# Shaping an antibody against a Corynebacterium PemK/MazF family toxin

The site on this Corynebacterium toxin, a PemK/MazF family member from a type II toxin-antitoxin system, posed a problem of mixed chemistry. Arginines, lysines and a glutamate lay among aromatic rings and polar loops, so an antibody Fv had to accommodate charges, nonpolar surface and exposed backbone together. All structures and binding outcomes described here came from a model, and none was measured.

Target sequence: MSTSLRPGQIVWVNLSPTSGKEQAGYRPAVVISGPTYLEVVTDLAVVVPVTRTGQGWENHVKLAALESWAMTEQVRTIARSRITRISGTVTPEELRSIRRWVIDLIDEPPTR

Starting Fv: VH: QVQLQQSGPELVRPGASVKMSCKASGYTGTLLDIHWVKQRPGQALEWIGMIFTSDGYTTLNQKFRGKATLNVDKSSNTAYMQLSSLTSEDSAVYYCARFLSSYSYWGQGTTLTVSS VL: DIQMTQSPASLSASVGETVTITCRASENIEDGFTWYQQKQGKSPQLLVYNAKKLAEGVPSRFSGSGSGTQFSLKINSLQPEDFGGYFCQHLGFIWQTFGGGTKLEVK

Folding the sequences together gives this model.
């Protein structure tokens, strides 16, 4: 078990409310919470789930390493105990794009 | 343009093992995962498992635990499946496949016949 | 595991008829859902992806519909080349689940 998480790591989690029965909810997610958050809030991580299903939405950020999309509208906080595997890291550019979309979906673009 | 080329047909005796291959070509990105699927004559497709090529992580359908072993050779972009302790129930066509959002790539299949 | 229940298992129809094949997932599907055609002795061929989108080269007489737990493939005005096998698939990130298949035979 890793002693720490870092932003941009790909974690494999069950994101479905029904545990133990769904492979549909069992998918990768990108850690987007910052290093200070991860150090202080040791039981949690803020993540963006990844899908294989490209819908063409601009806010779905393509991840080259997984040939899949990060669904920025589905940002959520998870318990780290739900992480079963850590494998892979998105590029710095991909992480910046994911974070920018999450911010933009939460905080409307400024008028000035 | 991605092609999955599988090894040729196998005729084997009960109790033996067999190793079949799936070579990926024409792929311009990182080959992430290869899936293996069984189909007995006239039967439905059964997912055997998958392997990530980057680190060799595997996941098997519980039905095939102890029966199938998956490996990959990253340098040749080739995935392997070994089936052990063969019985007549293992006679089938075995596919390797790559599943993407708007594509699927299937090998041509490897026919395994287990006969005494 | 998500279970995919496909029906009917066998279907007889005549050229020109319209048929519908269904798959039910045991749980809500948030990932991809795919339909395949499989001719005897051949690898599966993609027909519909993302539940509703036709793959390249697939005739418009094919259509997919549904979301969540219920999905359908409709073939309008059957042609002789449409007879064969049909399968649904839940496209999971790790686990792949296939429906039991439908044999579409000429009456």
């Amino acid at each position: 078990m890793s002693t720490s998480l870092r932003p941009g790591q790909i974690v494999w989690v069950n994101l479905s409310p029904t545990s133990g029965k769904e492979q549909a909810g069992y998918r990768p997610a990108v850690v987007i919470s910052g290093p200070t958050y991860l150090e202080v809030v040791t039981d949690l991580a803020v993540v963006v789930p990844v899908t294989r299903t490209g819908q063409g939405w601009e806010n779905h950020v393509k991840l080259a390493a997984l040939e899949s999309w990060a669904m920025t509208e589905q940002v959520r906080t998870i318990a780290r105990s739900r992480i079963t595997r850590i494998s892979g890291t998105v590029t710095p550019e991909e992480l910046r794009s994911i974070r920018r979309w999450v911010i933009d979906l939460i905080d409307e673009p400024p008028t000035r | 343009q991605v092609q999955l080329q599988q090894s040729g047909p196998e005729l084997v005796r009960p109790g033996a093992s067999v190793k079949m291959s799936c070579k990926a070509s024409g792929y311009t990105g990182t080959l992430l995962d290869i899936h293996w699927v069984k189909q007995r004559p006239g039967q439905a497709l059964e997912w055997i498992g998958m392997i990530f090529t980057s680190d060799g992580y595997t996941t098997l359908n519980q039905k095939f635990r102890g029966k199938a072993t998956l490996n990959v050779d990253k340098s040749s972009n080739t995935a392997y499946m070994q089936l052990s302790s063969l019985t007549s129930e293992d006679s089938a066509v075995y596919y390797c496949a790559r599943f993407l959002s708007s594509y699927s790539y299937w090998g041509q299949g490897t026919t395994l016949t287990v006969s005494s | 595991d998500i279970q995919m229940t496909q029906s009917p298992a066998s279907l007889s129809a005549s050229v020109g008829e319209t048929v519908t094949i269904t798959c039910r997932a045991s749980e809500n599907i948030e990932d991809g859902f795919t339909w395949y055609q499989q001719k005897q002795g051949k690898s599966p061929q993609l027909l519909v992806y993302n539940a509703k989108k036709l793959a390249e080269g697939v005739p418009s007489r094919f259509s997919g519909s549904g979301s969540g737990t219920q999905f359908s493939l409709k073939i309008n005005s059957l042609q002789p080349e449409d007879f064969g096998g049909y399968f649904c698939q839940h496209l999971g990130f790790i686990w792949q689940t296939f429906g039991g298949g439908t044999k579409l035979e000429v009456k």

Numbering is sequential along each chain, without an antibody scheme. Binder residues are marked HC (heavy chain) or LC (light chain), and unmarked residues belong to the target.

At the start, HC Asp33, HC Asp55 and LC Asp31 formed salt bridges with Arg52, Arg85 and Arg27, respectively. LC Phe93 lay against Trp12, Arg27, Pro28, Val50, Thr51, Arg52 and Ser68. Each variant was made from and compared with the current lead, initially this design.

## 1. LC position 31

With lysine in place of LC Asp31, computed binding fell sharply. The CDR-L1 aspartate had paired with Arg27, whereas the variant could not be placed reliably on the target. Bringing a positive charge toward an arginine probably turned attraction into repulsion. The starting design remained the lead.

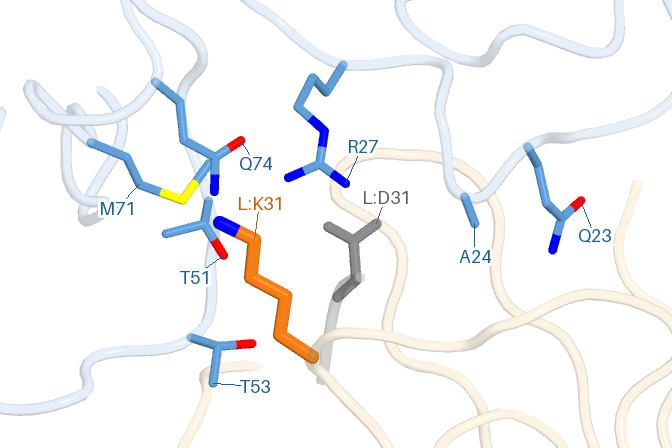
Lysine (orange) in place of LC Asp31 (gray), with the variant overlaid on the earlier pose and target residues, including Arg27 and Thr51, in blue. The close-ups each come from a single predicted structure, whose polar contacts are dashed; a bond that most other predictions lack is treated as absent in the text.

## 2. LC positions 27 and 90

Tryptophan in place of LC Glu27, with lysine in place of LC His90, left computed binding about level. In CDR-L1, a glutamate that had grazed Thr18 became a ring resting on Lys21 and Ala24. The CDR-L3 lysine found no stable partner, and two backbone hydrogen bonds to Arg52 disappeared. Gains and losses may have cancelled, and neither swap was kept.

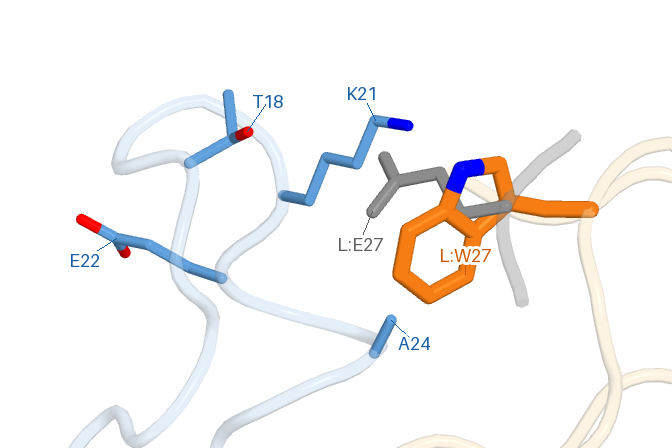
Tryptophan in place of LC Glu27, near Thr18, Lys21 and Ala24.

## 3. HC position 101 and LC position 93

Glycine in place of HC Ser101 and tryptophan in place of LC Phe93 were together predicted to strengthen binding. The CDR-H3 serine had hydrogen-bonded to the backbone of Arg52 and Gly54 and touched Thr53 and Trp69; glycine made just a backbone bond to Arg52. In CDR-L3, tryptophan met the same seven residues as phenylalanine, perhaps filling the space better. The pose shifted, and HC Leu31 engaged Ala65 and Leu66. This variant became the current lead, though the comparison could not divide the credit.

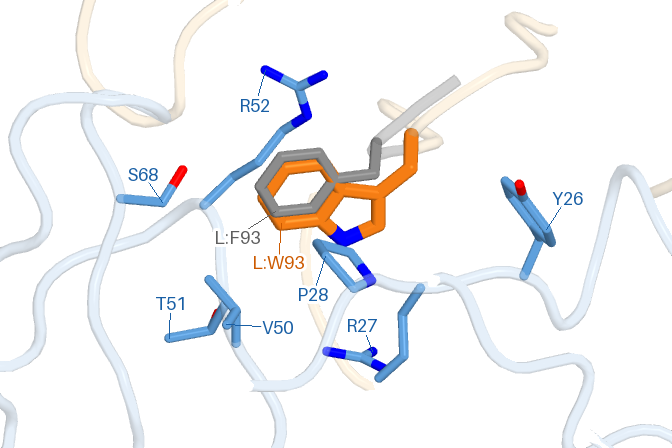
Tryptophan in place of LC Phe93, among Arg27, Pro28, Val50 and Arg52.

## 4. HC position 101 and LC position 92

A variant with aspartate in place of both HC Gly101 and LC Gly92 scored about even with the lead in the model. HC Asp101 lay against Arg52, Thr53 and Trp69 and bonded to the Gly54 backbone, while LC Asp92 only brushed Arg52, as glycine had. Neither acid formed a salt bridge, and the one between LC Asp31 and Arg27 was lost. The lead stood.

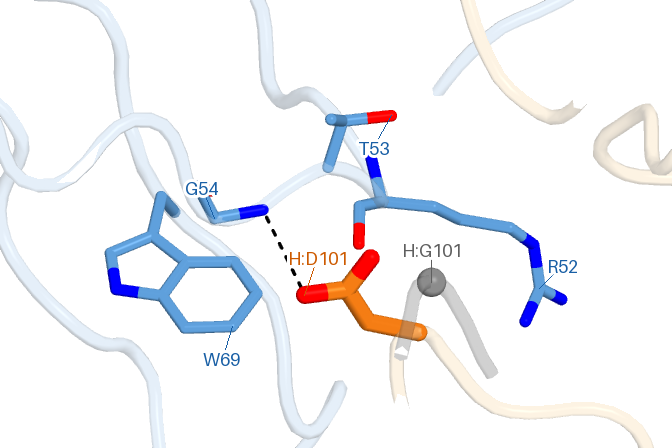
Aspartate in place of HC Gly101, beside Arg52, Thr53, Gly54 and Trp69.

## 5. HC positions 27 and 98

Computed binding went down with histidine in place of HC Tyr27 and asparagine in place of HC Arg98. Both original residues had engaged Glu67, the CDR-H1 tyrosine by packing and the CDR-H3 arginine through a salt bridge. Neither shorter replacement held a contact, and the shifted pose drew HC Leu31 off Ala65 and Leu66. Losing hold of this loop probably explained the decline, and both swaps were dropped.

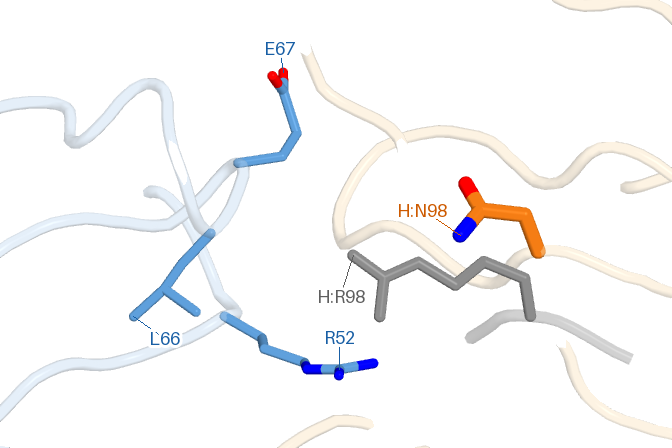
Asparagine in place of HC Arg98, near Arg52, Leu66 and Glu67.

## 6. HC position 101 and LC position 93

Threonine in place of HC Gly101, with tyrosine in place of LC Trp93, made the Fv far less likely to bind, by the model. Threonine bonded to the Arg52 backbone and touched Trp69. Tyrosine gained a hydrogen bond to Ser68 but lacked tryptophan's packing on Val50 and Thr51, and the pose moved. A smaller, hydroxyl-bearing ring may have fitted poorly, although threonine could also have contributed. Neither was retained.

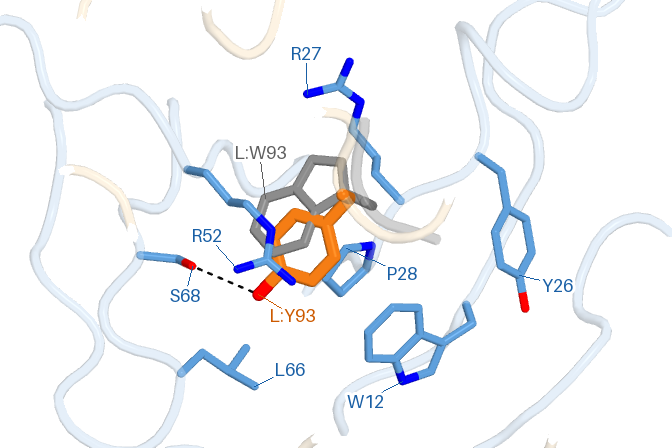
Tyrosine in place of LC Trp93, with Trp12, Pro28, Arg52 and Ser68.

## 7. HC positions 99 and 100

Alanine in place of HC Phe99 and glutamine in place of HC Leu100 made little difference to predicted binding. Phenylalanine had bonded to Arg52 through its backbone, whereas alanine merely skimmed it. Glutamine, like leucine, stayed at the fringe of Arg52 and Glu67. These CDR-H3 side chains apparently supplied little direct binding, and the lead was unchanged.

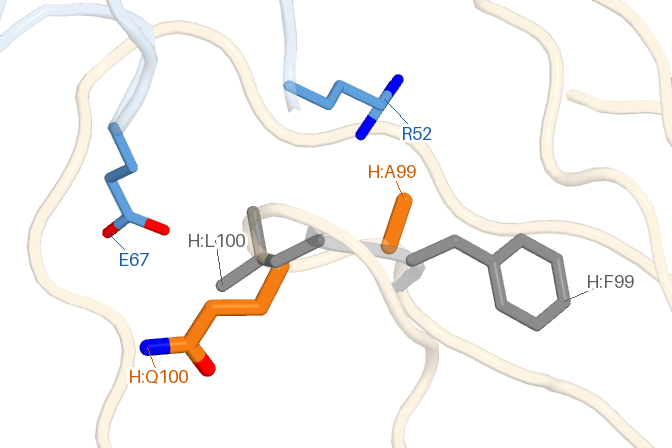
Alanine in place of HC Phe99 and glutamine in place of HC Leu100, near Arg52 and Glu67.

## 8. HC position 100

With glycine in place of HC Leu100, computed binding went up. Leucine had only grazed Arg52 and Glu67, and glycine added no contact itself. Elsewhere, HC Tyr27 and HC Thr30 gained hydrogen bonds to the Ala65 backbone and HC Leu31 packed against that residue, although HC Arg98 lost its salt bridge. Glycine's small size or flexibility may have let the neighboring CDR-H1 settle closer. This variant became the current lead.

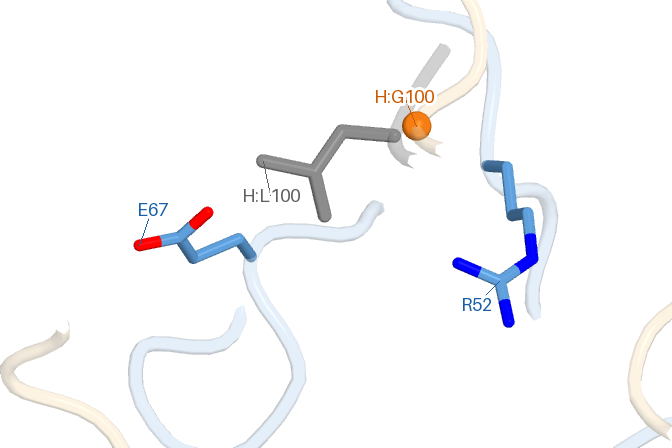
Glycine in place of HC Leu100, near Arg52 and Glu67.

## 9. LC position 93

Phenylalanine in place of LC Trp93 was predicted to weaken binding greatly. The smaller ring kept all of tryptophan's partners and added Ser68, so its own contacts did not explain the fall. Farther away, HC Tyr27 and HC Thr30 lost their bonds to Ala65, suggesting that the larger indole helped seat the whole Fv. This single swap isolated tryptophan's predicted value, and tryptophan stayed.

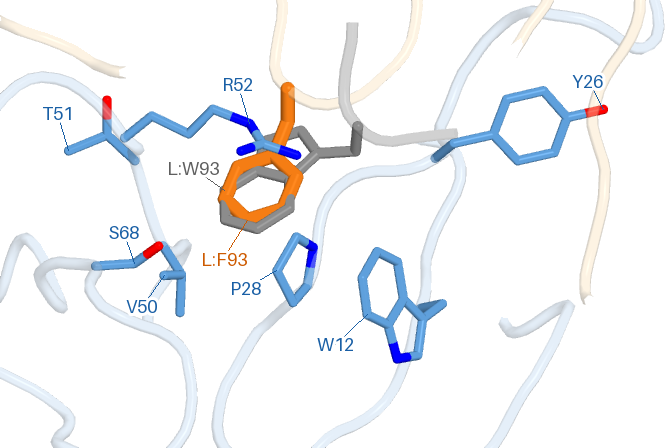
Phenylalanine in place of LC Trp93, among Trp12, Pro28, Val50 and Arg52.

## 10. HC positions 29 and 101

The variant with leucine in place of HC Gly29 and glutamine in place of HC Gly101 scored below the lead in predicted binding. The glycines had lightly touched Ala64 and Ala65, and Arg52 and Thr53, respectively. Leucine found no lasting contact, while glutamine reached Trp69. HC Tyr27 and HC Thr30 again released Ala65, perhaps because added bulk at either position disturbed the loops. Both glycines were kept.

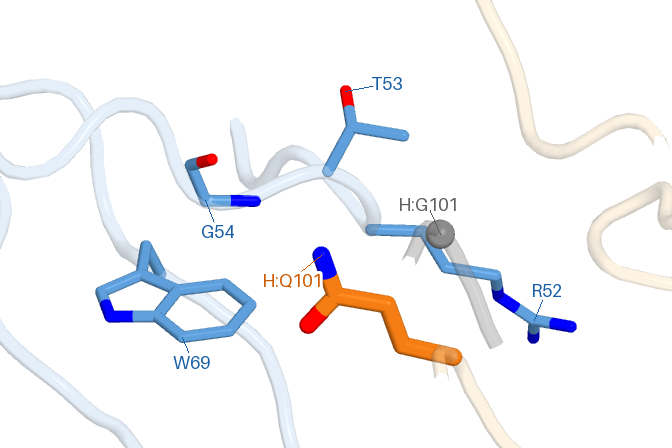
Glutamine in place of HC Gly101, beside Arg52, Thr53 and Trp69.

## 11. LC positions 49 and 53

Glutamate in place of LC Tyr49, with arginine in place of LC Lys53, made the Fv more likely to bind, by the model. The framework swap gave up most of the packing on Thr53. In CDR-L2, where lysine had hardly reached Gly54 and Gln55, arginine bonded to the Gly54 backbone and lay against Gln55. Its guanidinium group offers several hydrogen-bond donors, which plausibly suited this loop. HC Arg98 also bonded to the Glu67 backbone, and HC Tyr103 traded a bond to Glu67 for one to Lys62. The pair, never tested separately, entered the current lead.

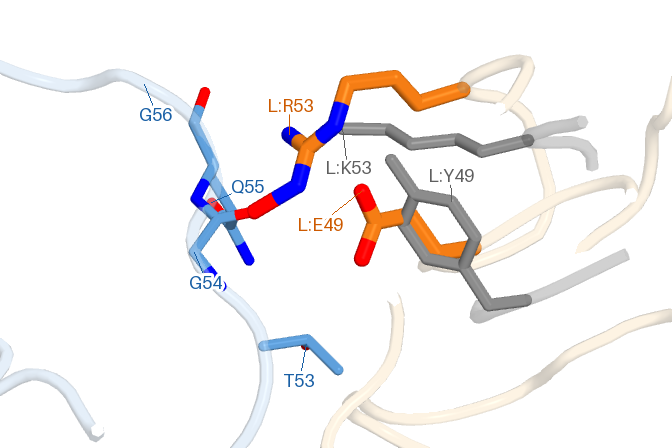
Glutamate in place of LC Tyr49 and arginine in place of LC Lys53, along Thr53, Gly54 and Gln55.

## 12. HC position 52 and LC position 50

Computed binding dropped steeply with threonine in place of HC Phe52 and leucine in place of LC Asn50. Threonine lost the CDR-H2 ring's packing on Trp12 and Arg85. Leucine's nonpolar side chain could not reproduce the CDR-L2 asparagine's hydrogen bonds to Thr53 and the Gly54 backbone. Either loss might have dominated, and both swaps were discarded.

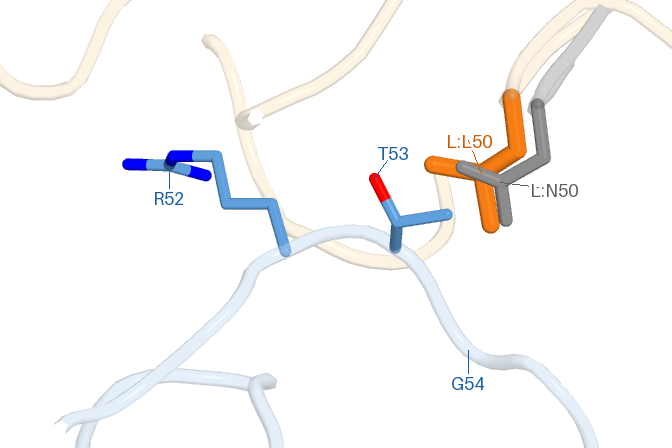
Leucine in place of LC Asn50, near Thr53 and Gly54, with the earlier binder overlaid on the new pose.

## 13. HC position 52

Tyrosine in place of HC Phe52 scored far below the lead in the model. The ring still met Trp12 but no longer packed against Arg85. Since tyrosine adds only a hydroxyl, this spot seemed to have little tolerance for extra length or polarity. Phenylalanine remained.

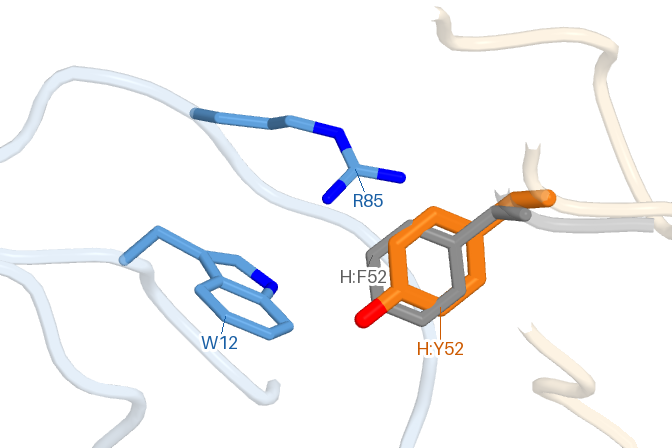
Tyrosine in place of HC Phe52, with Trp12 and Arg85.

## 14. HC position 57

Leucine in place of HC Tyr57 was predicted to weaken binding. Both residues lay against Arg85 from CDR-H2, so the contacts alone offered little explanation. An aromatic face can make a cation–π interaction with arginine, which leucine cannot, and that may have been the difference. The lead kept its tyrosine.

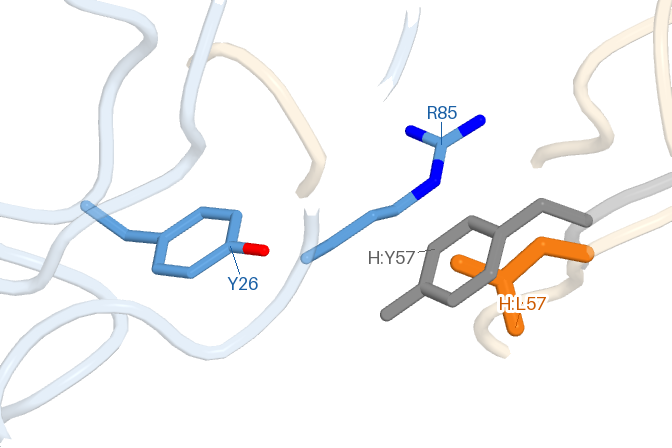
Leucine in place of HC Tyr57, near Tyr26 and Arg85.

## 15. LC position 27

With arginine in place of LC Glu27, the Fv was less likely to bind, by the model. Glutamate had only brushed Ser19 and Ala24, and arginine made no steady contact. Elsewhere, LC Asp31 lost a hydrogen bond to Thr51. Because uncharged tryptophan had been tolerated in variant 2, the added positive charge near a basic surface was a plausible cause. The swap was dropped.

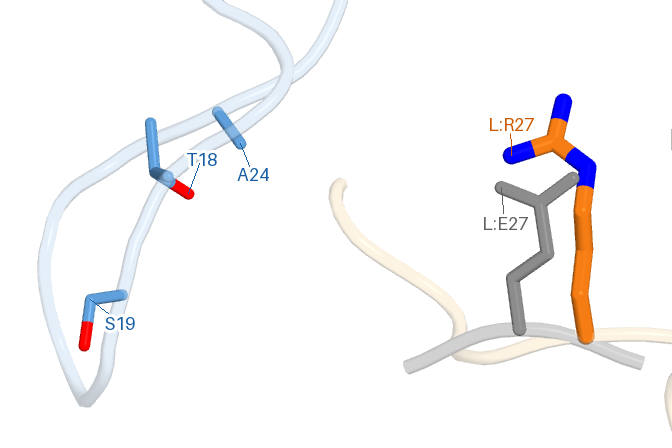
Arginine in place of LC Glu27, near Thr18, Ser19 and Ala24.

## 16. LC position 91

Valine in place of LC Leu91 left computed binding essentially unchanged. Leucine had just skirted Thr53, while valine packed against Arg52 and Thr53, and LC Gly32 and LC Asn50 gained bonds to Thr53. The added contacts brought no predicted advantage, suggesting that either aliphatic residue suited this CDR-L3 position. The lead stood.

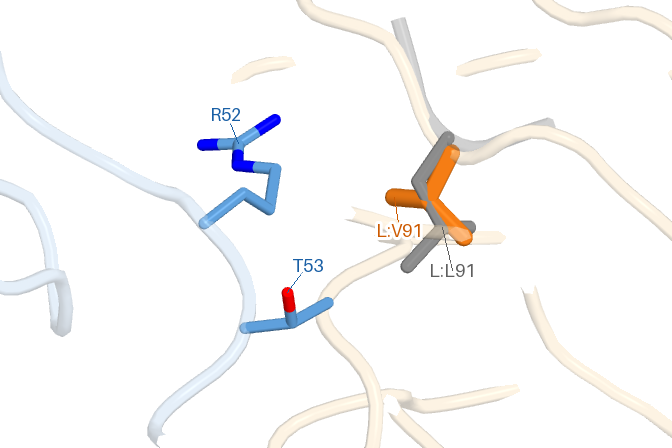
Valine in place of LC Leu91, beside Arg52 and Thr53.

## 17. LC position 31

Proline in place of LC Asp31 sent computed binding down. The salt bridge to Arg27 and hydrogen bond to Thr51 gave way to glancing contacts with Thr51, Thr53 and Gln55. Together with variant 1, this suggested that removing the acid was costly and reversing its charge more so. Aspartate was retained.

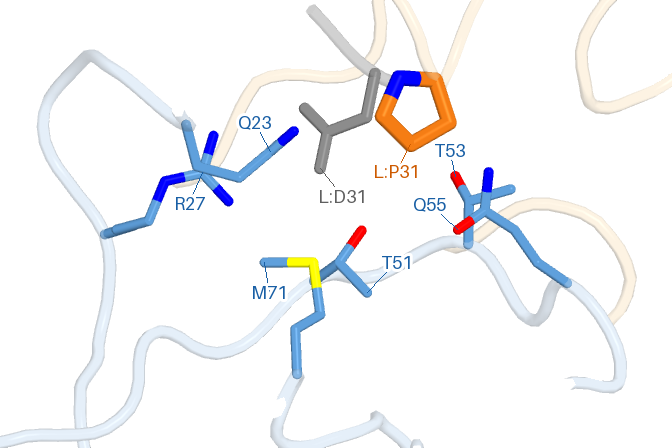
Proline in place of LC Asp31, near Arg27, Thr51, Thr53 and Gln55.

## 18. LC position 93

Phenylalanine in place of LC Trp93, now in the newer lead, again lowered computed binding sharply. It touched the same residues as tryptophan and even added a backbone bond to Arg52, but HC Tyr103 left Lys62 and HC Arg98 lost its bond to Glu67. As in variant 9, ring size seemed to influence how the heavy chain sat. The lead kept tryptophan.

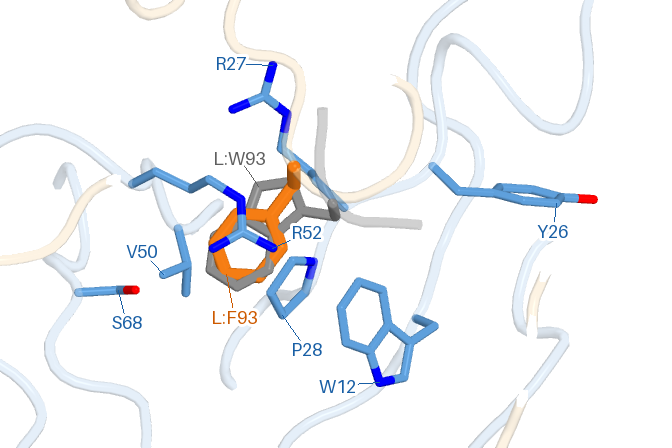
Phenylalanine in place of LC Trp93, among Trp12, Arg27, Pro28 and Val50.

## The final design and the target's preferences

Variant 11 was the best overall, with a confidently modelled interface and predicted binding far above that of the start. It carried five swaps, giving HC Gly100, HC Gly101, LC Glu49, LC Arg53 and LC Trp93.

Final Fv: VH: QVQLQQSGPELVRPGASVKMSCKASGYTGTLLDIHWVKQRPGQALEWIGMIFTSDGYTTLNQKFRGKATLNVDKSSNTAYMQLSSLTSEDSAVYYCARFGGSYSYWGQGTTLTVSS VL: DIQMTQSPASLSASVGETVTITCRASENIEDGFTWYQQKQGKSPQLLVENAKRLAEGVPSRFSGSGSGTQFSLKINSLQPEDFGGYFCQHLGWIWQTFGGGTKLEVK

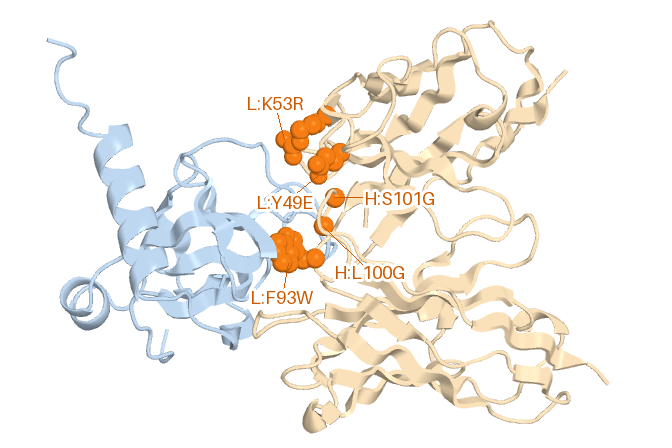
The final complex, with the target in pale blue, the binder in pale orange and side chains that differ from the start as orange spheres.

The predictions favored tryptophan at LC 93, against the surface around Trp12, Pro28, Val50 and Arg52. They also favored phenylalanine at HC 52, against Trp12 and Arg85, tyrosine at HC 57, against Arg85, and aspartate at LC 31, facing Arg27 and Thr51. HC Asp33 and HC Asp55 paired with Arg52 and Arg85 in the final model, but were never varied.

On the target's loops, the model favored hydrogen-bonding side chains: LC Asn50 and LC Arg53 near Gly54, and HC Tyr27 and HC Arg98 near Ala65 and Glu67. These were tested only in paired swaps, so their individual roles remained uncertain. Glycine was preferred at HC 100, while the evidence for it at HC 101 was less clear.

The predictions argued against a smaller ring at LC 93, an added hydroxyl at HC 52, leucine at HC 57, proline at LC 31, and positive charge at LC 27 or LC 31.